User: The target is small ribosomal subunit protein uS15c from Cycas taitungensis.

Target sequence: MPKNSPIRSSLILKERRRSVESQIYHLTDRILRLTHHLELHRRDYSSQRGLWQILGKRKRLLVYLSKRNRPRYEDLIGQLSIRGLKIR

Starting nanobody, numbered sequentially along the chain: EVQLVESGGGLVQPGGSLTLSCAASGSSLGDMPNAWYRQAPGKKRELVAGILDIDVFLFMDSVKGRFTISRDNAKNSVYLQMNSLRAEDTAVYYCAALDTTGPPDDYWGQGTLVTVSS

Predicted structure:
Amino acid sequence: MPKNSPIRSSLILKERRRSVESQIYHLTDRILRLTHHLELHRRDYSSQRGLWQILGKRKRLLVYLSKRNRPRYEDLIGQLSIRGLKIR
Amino acid sequence: EVQLVESGGGLVQPGGSLTLSCAASGSSLGDMPNAWYRQAPGKKRELVAGILDIDVFLFMDSVKGRFTISRDNAKNSVYLQMNSLRAEDTAVYYCAALDTTGPPDDYWGQGTLVTVSS
Repeated sequence: MPKNSPIRSSLILKERRRSVESQIYHLTDRILRLTHHLELHRRDYSSQRGLWQILGKRKRLLVYLSKRNRPRYEDLIGQLSIRGLKIR
Repeated sequence: EVQLVESGGGLVQPGGSLTLSCAASGSSLGDMPNAWYRQAPGKKRELVAGILDIDVFLFMDSVKGRFTISRDNAKNSVYLQMNSLRAEDTAVYYCAALDTTGPPDDYWGQGTLVTVSS
């Protein structure tokens, strides 16, 4: 695996496309890191609140993308599922 | 606005299993992150498990491999399957739905008691 996800290859191919996809990839990486942190720090309420904020932000971007360009949305979801995020 | 009702708690022997249910009304849980918390007597409430976005799952290290979480959108419910229960799992378990459409907010049920005792 080149780094920690196929997100690097995807970003190279999509560099010229949209900052929305890049934002969603970045937020997804933060979500994964934060969930791993919380699995060990179950009373870290500040981090729990932070996780909720970025989940909301990512959801709004996904909704925006799905309304503006369904094929790009579906491609992005497929890329994230390959990473094993299982966005469905 | 969402109302949550937990059920399925009870007394079980160490090594046993229980399934907790969290039934929602008002809004579909399919759009909301959902998490289970627990609070033992004299202790702070702690995060146990969550289904946070579509299929983003979170489990506390001490429950990984023993607990699973699932959602049934037709019944507007979330389930916590608890296996290989230990005395340390004794607590009141709370279901929470996390509203992320504006400032983060949450809705909580009244809780269901799980007692793991010989």

Advisor: All structures and binding effects here are computed predictions, not measurements.

User: The first mutant changes binder Val56 to Leu in CDR2 and Leu98 to Tyr in CDR3. The old residues rest against target Leu85 and Trp52, respectively. Would you expect the pair to loosen the binder's hold?

Advisor: No, the predicted hold tightens, making this the running best. Leu56 meets target Ile87, Tyr98 stays on Trp52, and binder Leu52 gains contact with target Thr35 and Leu51. Fuller hydrophobic packing may explain it, though neither substitution can be credited alone.

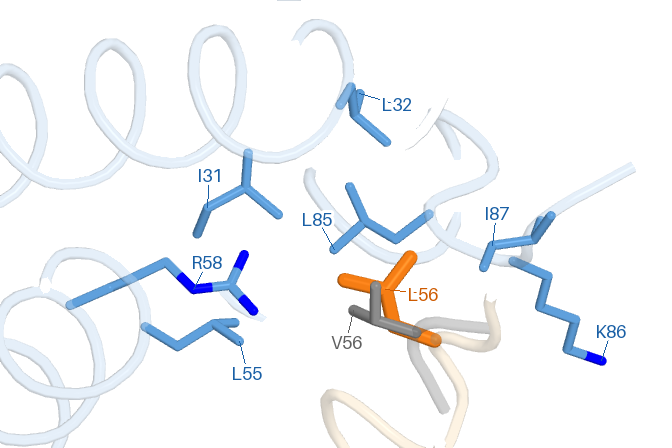
Val56 to Leu, with the old side chain gray, the new one orange, and target residues including Leu85 and Ile87 blue. These views use one predicted model apiece and draw its polar contacts as dashes; only those that persist from model to model count as bonds in the text.

User: Binder Phe59, in CDR2, hydrogen-bonds through its backbone to target Glu39. Imagine the running best with only Phe59 to Lys. How would its affinity compare?

Advisor: Predicted affinity is lower, so Phe59 stays. Lys59 only grazes Glu39, and binder Lys64 loses its salt bridge to that residue, although binder Met60 gains contact with target Leu38 and Glu39. Trading a ring for a positive charge may disturb this stretch.

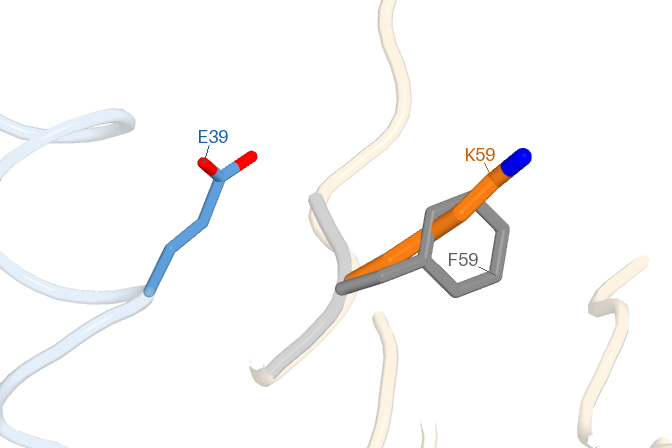
Phe59 to Lys beside target Glu39.

User: Binder Leu56 lies against target Ile87, and Tyr98 against target Trp52. How do you rate Leu56 to Phe with Tyr98 to Met?

Advisor: Most likely harmful, by the prediction, so neither is kept. Phe56 contacts target Ile31 and Leu85 instead, Met98 remains on Trp52, and binder Asp106 gains a salt bridge to target Arg49. The ring at 56 may fit less well, but this mutant alone cannot separate the substitutions.

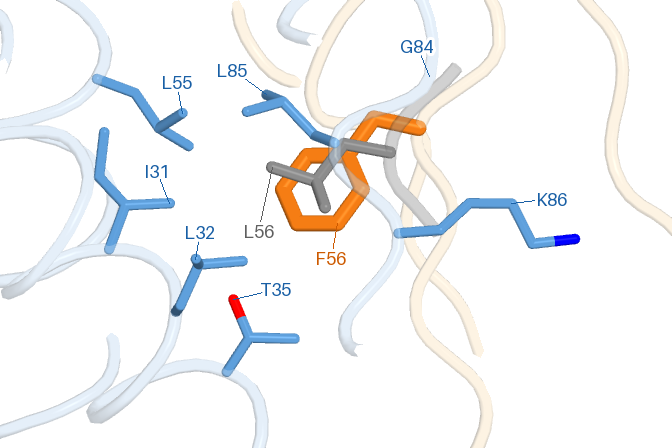
Leu56 to Phe among target residues including Ile31 and Leu85.

User: I'm considering ordering Phe59 to Tyr, at the binder position whose backbone bonds to target Glu39. Should it bind better or worse than the running best?

Advisor: Neither; predicted binding is about the same, and Phe59 stays. Tyr59 also makes little contact with Glu39, so lysine's penalty probably reflects its charge or missing ring more than the lost hydrogen bond.

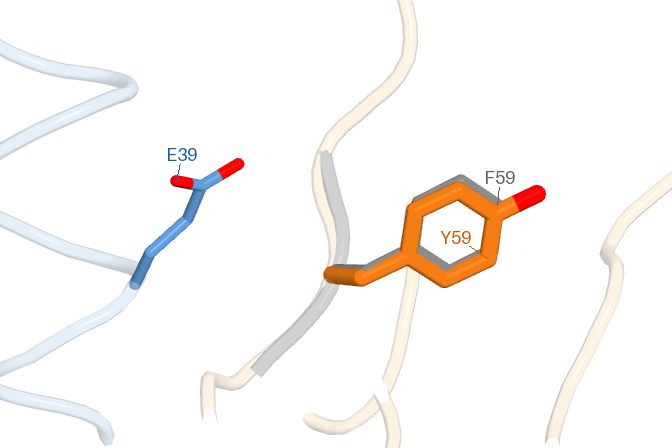
Phe59 to Tyr beside target Glu39.

User: Binder Phe57, in CDR2, only brushes target Thr35 and Glu39. Is Phe57 to Trp expected to bind worse than the running best?

Advisor: No, they are comparable in the model, and Phe57 remains. Tryptophan skims the same two residues, so the larger ring apparently finds nothing more to grip.

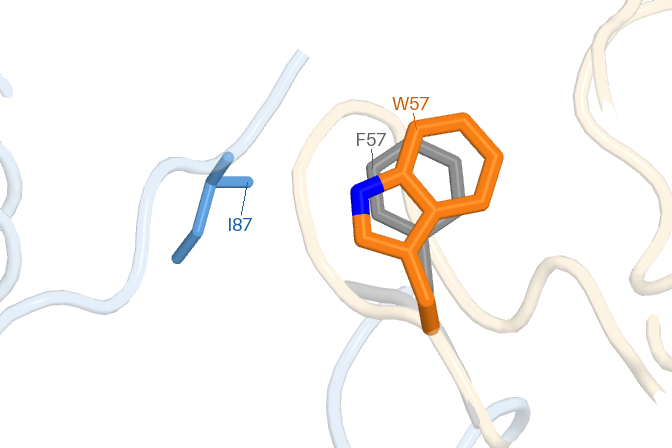
Phe57 to Trp, shown with target Ile87.

User: Would you expect Tyr98 to Met alone, where the binder meets target Trp52, to loosen the hold?

Advisor: No, the predicted hold is unchanged, and the running best stands. Methionine also lies against Trp52, so this contact seems not to require a ring. That points to Phe56 as the likely liability in the earlier pair.

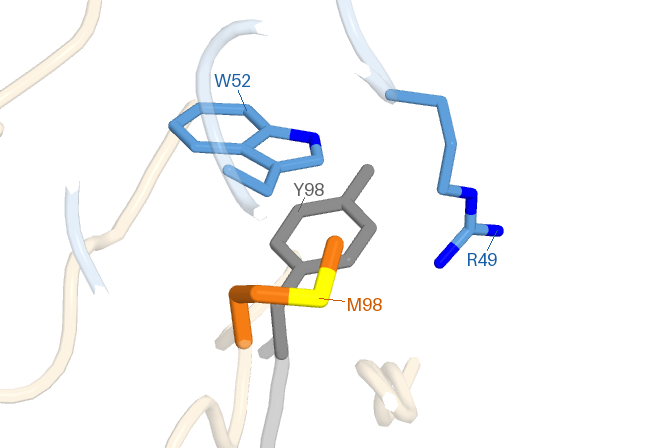
Tyr98 to Met near target Arg49 and Trp52.

User: Binder Ala35, in CDR1, contacts target Trp52, while Asp55, in CDR2, hardly reaches target Lys86. How would affinity compare with Ala35 to Leu and Asp55 to Thr?

Advisor: Computed affinity is roughly unchanged, so neither is carried forward. Leu35 keeps the Trp52 contact, and Thr55 rests on Lys86 and hydrogen-bonds to its backbone. Binder Leu52 loses contact with target Leu51, so gains and losses may cancel.

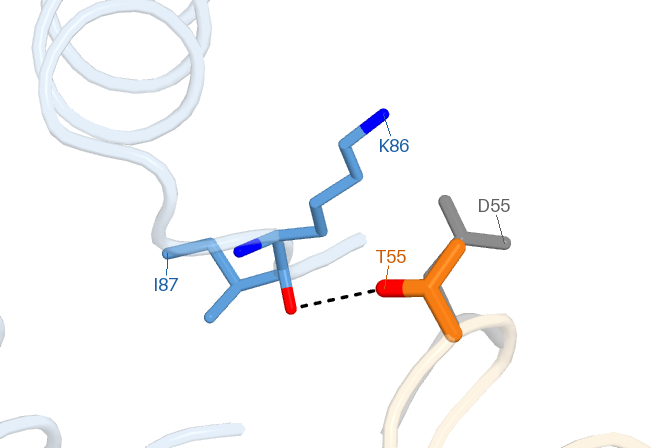
Asp55 to Thr near target Lys86 and Ile87.

User: Binder Leu58, in CDR2, sits against Thr35, Leu38 and Glu39 on a target helix. How do you rate Leu58 to Asp?

Advisor: It is predicted to be very harmful, and Leu58 stays. The mutant cannot be placed reliably on the target, so its contacts are unknown. Aspartate plausibly removes hydrophobic packing while bringing a negative charge close to Glu39.

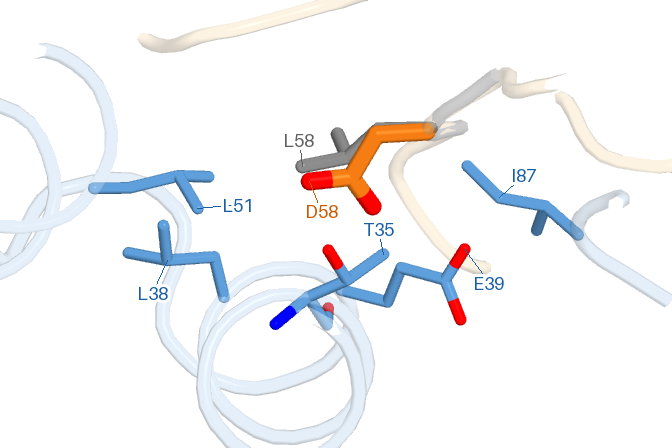
Leu58 to Asp laid onto the earlier design's pose, with target residues including Thr35, Leu38 and Glu39.

User: Suppose I order Tyr98 to Ile, again replacing the binder ring that rests on target Trp52. Should it bind better or worse?

Advisor: Better; predicted binding improves, and Ile98 joins Leu56 in the running best. It keeps the Trp52 contact, while binder Pro104 gains packing against target Arg49 and Trp52 and a backbone hydrogen bond to Arg49. A compact, beta-branched side chain may let CDR3 settle closer than tyrosine or methionine does.

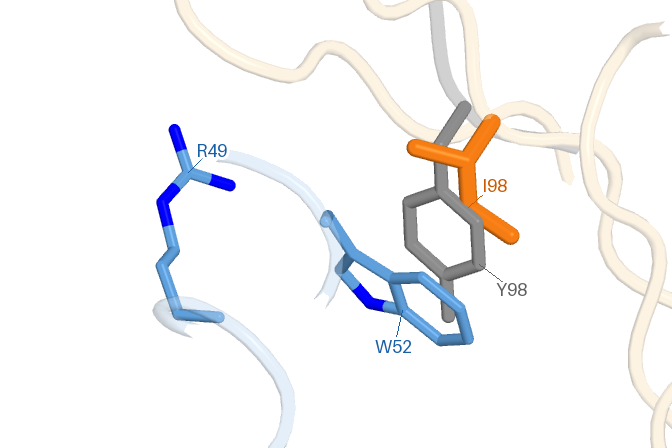
Tyr98 to Ile near target Arg49 and Trp52.

User: Binder Leu52, in CDR2, nestles against target Leu51, Trp52 and Leu55, and binder Ile98 touches the same tryptophan. Is Leu52 to Tyr with Ile98 to Leu worse than the running best?

Advisor: Yes, predicted binding is far worse, and both are set aside. No dependable pose emerges. Tyrosine may be too bulky for that patch of helix, but the loss of isoleucine could also contribute.

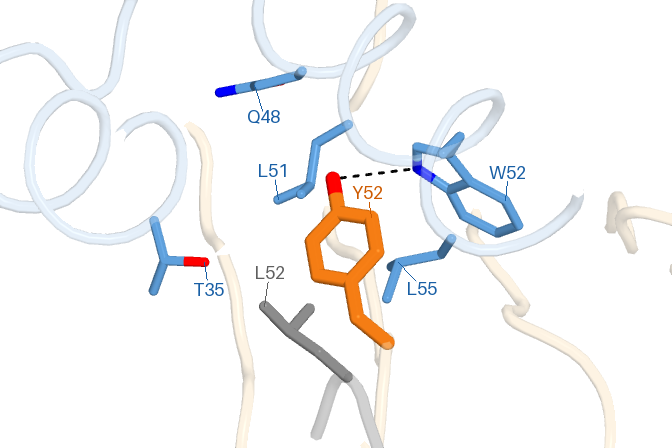
Leu52 to Tyr among target residues including Leu51, Trp52 and Leu55.

User: Binder Pro33, in CDR1, contacts target Trp52 and Leu55. Would you expect Pro33 to Val to loosen the hold?

Advisor: No, the modelled hold tightens, and Val33 enters the running best. It touches only Trp52. Elsewhere, binder Lys44 gains a backbone hydrogen bond to target Arg43, and binder Glu46 packs against that arginine. Binder Asp31 trades its salt bridge with target Lys59 for a backbone hydrogen bond, while binder Leu52 and Leu58 lose target Leu51 and Leu38, respectively. The binder may reseat slightly, but these mixed changes do not clearly explain the gain.

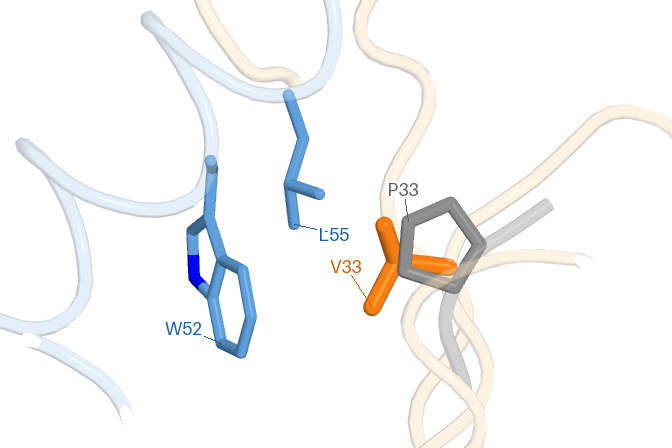
Pro33 to Val near target Trp52 and Leu55.

User: Binder Asp31 now has that bond to target Lys59, and Asp53, in CDR2, forms a salt bridge with target Arg58. Imagine Asp31 to Pro with Asp53 to Arg. How would affinity compare?

Advisor: Predicted affinity is much lower, so both aspartates stay. The binder adopts a different pose, with Pro31 just brushing target Arg88, and Arg53 skimming target Thr35, Glu39 and Arg88. Reversing the charge opposite Arg58 is a plausible cause, though proline may also distort CDR1.

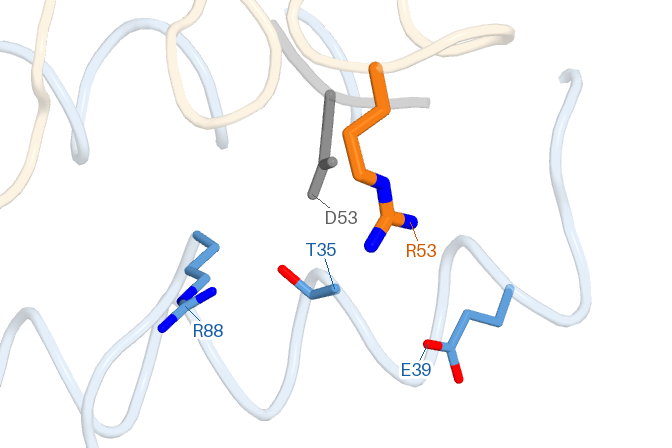
Asp53 to Arg, with the old binder laid onto the new pose, near target Thr35, Glu39 and Arg88.

User: Binder Phe59 still makes its backbone bond to target Glu39. How do you rate Phe59 to Tyr in this running best?

Advisor: Most likely neutral, by the prediction, and it is not kept. Tyr59 scarcely meets Glu39, binder Leu58 regains target Leu38, and binder Asp31 loses its bond to target Lys59. Either ring appears to serve.

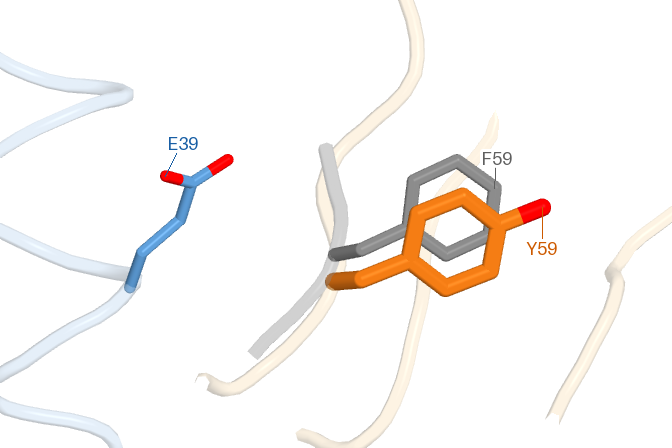
Phe59 to Tyr, shown with target Glu39.

User: Binder Asp55 currently has no stable target contact, and Thr101, in CDR3, makes a backbone hydrogen bond to target Arg60. If I order Asp55 to Phe with Thr101 to Asp, should binding be better or worse?

Advisor: Neither; computed binding is about the same, and the running best stands. Phe55 reaches target Ile77, while Asp101 only grazes target Lys59 and Arg60. The new hydrophobic contact may offset the lost bond, or both may matter little.

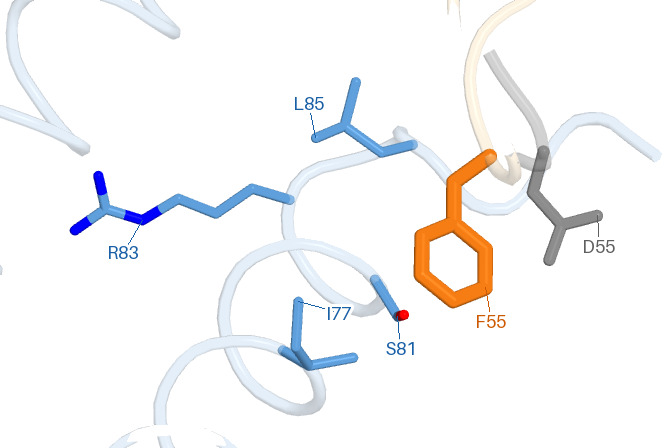
Asp55 to Phe near target Ile77, Ser81, Arg83 and Leu85.

User: Binder Met32, in CDR1, has no lasting target contact, while Asp53 pairs with target Arg58. Is Met32 to Ser with Asp53 to Trp worse than the running best?

Advisor: Yes, far worse in predicted binding, so neither is retained. The binder docks differently, with Trp53 against target Leu55, Ile87 and Arg88, and Ser32 still unengaged. Both mutants that remove Asp53 change pose, suggesting its salt bridge helps orient the binder, although neither tests it alone.

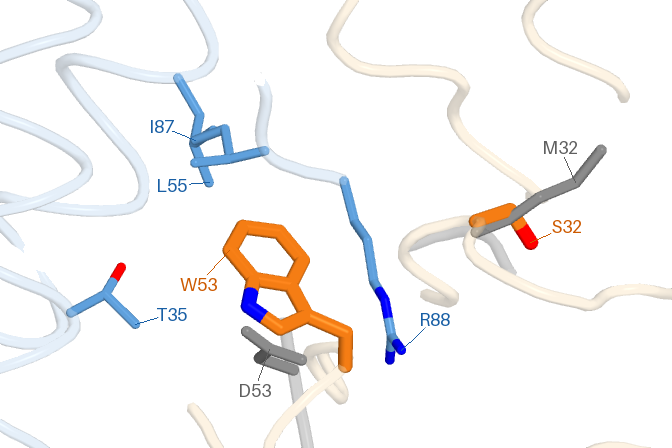
Asp53 to Trp and Met32 to Ser, with the old binder laid onto the new pose, near target Thr35, Leu55, Ile87 and Arg88.

User: Binder Pro104, in CDR3, lies against target Arg49, Trp52 and Gln53, with a backbone hydrogen bond to Arg49. Would you expect Pro104 to Ile to loosen the hold?

Advisor: No, the expected hold is unchanged, and Pro104 remains. Isoleucine covers the same residues without the hydrogen bond, while binder Asp53 and Leu58 pick up target Ile87 and Leu38, respectively. Nonpolar coverage seems more important here than the proline ring.

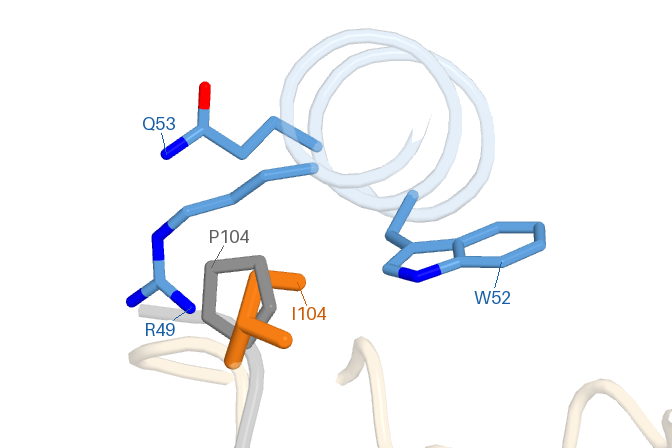
Pro104 to Ile near target Arg49, Trp52 and Gln53.

User: Binder Ile54, in CDR2, has no consistent target contact, and Phe59 has its backbone bond to target Glu39. Picture Ile54 to Pro with Phe59 to Tyr. How would affinity compare?

Advisor: Modelled affinity is comparable, so neither is adopted. Pro54 stays unengaged, and Tyr59 keeps the bond this time. Binder Leu58 regains target Leu38, while target Arg43 loses its bond to binder Lys44 and its packing with binder Glu46. Position 54 probably tolerates change because it contributes little to the interface.

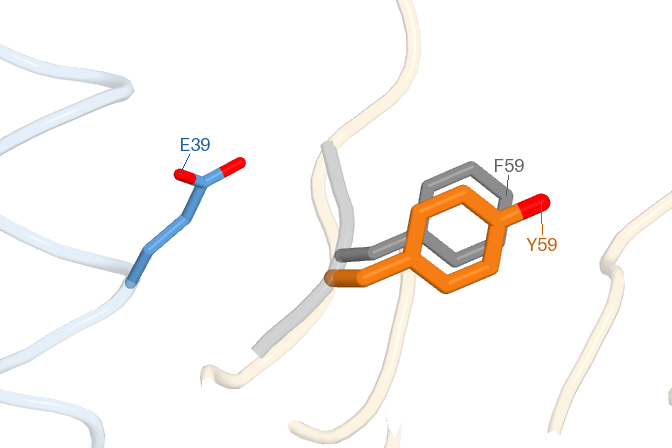
Phe59 to Tyr next to target Glu39.

User: Binder Leu52 now contacts target Thr35, Trp52 and Leu55, while Asp106, in CDR3, just brushes that tryptophan. How do you rate Leu52 to Asp with Asp106 to Glu?

Advisor: Very harmful, according to the prediction, and the running best stands. The pose shifts, leaving Asp52 in faint contact with target Leu55 and Arg58, and Glu106 still marginal. The salt bridge from binder Asp53 to Arg58 disappears, as does packing of binder Glu46 and Leu47 on target Arg43 and Gln48. A charge in the hydrophobic patch is the likelier cause, since the other substitution is conservative.

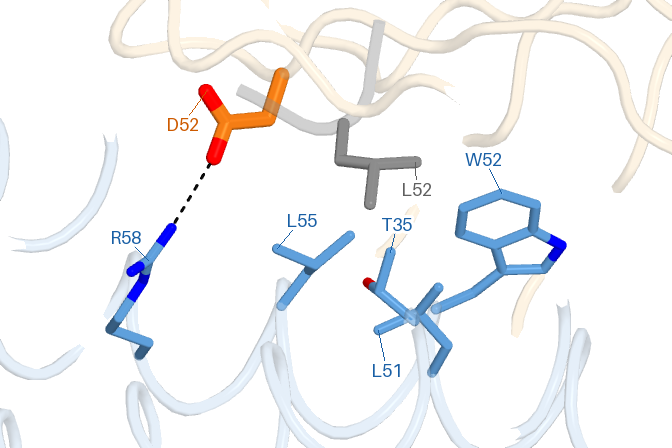
Leu52 to Asp among target Thr35, Leu51, Trp52, Leu55 and Arg58.

User: Which design ranks highest overall?

Advisor: The one carrying Pro33 to Val, Val56 to Leu and Leu98 to Ile relative to the start. Its predicted binding is far better than the starting design's, with moderate confidence in the modelled interface.

Its sequence: EVQLVESGGGLVQPGGSLTLSCAASGSSLGDMVNAWYRQAPGKKRELVAGILDIDLFLFMDSVKGRFTISRDNAKNSVYLQMNSLRAEDTAVYYCAAIDTTGPPDDYWGQGTLVTVSS

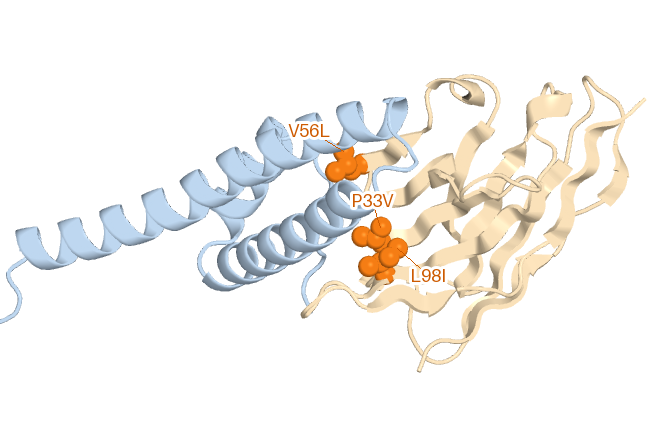
The whole final complex, with the target pale blue, the binder pale orange, and side chains that differ from the start as orange spheres.

User: What does this target want from a binder?

Advisor: The predictions favor medium-sized aliphatic side chains against the target's helices. Binder Val33, Leu52 and Ile98 gather around target Trp52, and binder Leu58 covers target Thr35 and Glu39. Valine at 33 and isoleucine at 98 each help as single substitutions, whereas support for leucine at 56 comes only from paired changes.

Around that core, they favor keeping the charge pairs: binder Asp53 with target Arg58, and binder Lys64 with target Glu39. The framework also supplies Glu46, paired with target Arg42 and Arg43, and Tyr37, hydrogen-bonded to target Gln48, though no framework position is varied. Binder position 59 does best with an aromatic ring, while 35, 54, 55, 57, 101 and 104 accept the substitutions tried without predicted gain.

They disfavor aspartate at binder position 58 and lysine at 59. With less certainty, because the substitutions come in pairs, they also disfavor charge or a bulky ring at 52, phenylalanine at 56, and a large or positive residue in place of Asp53.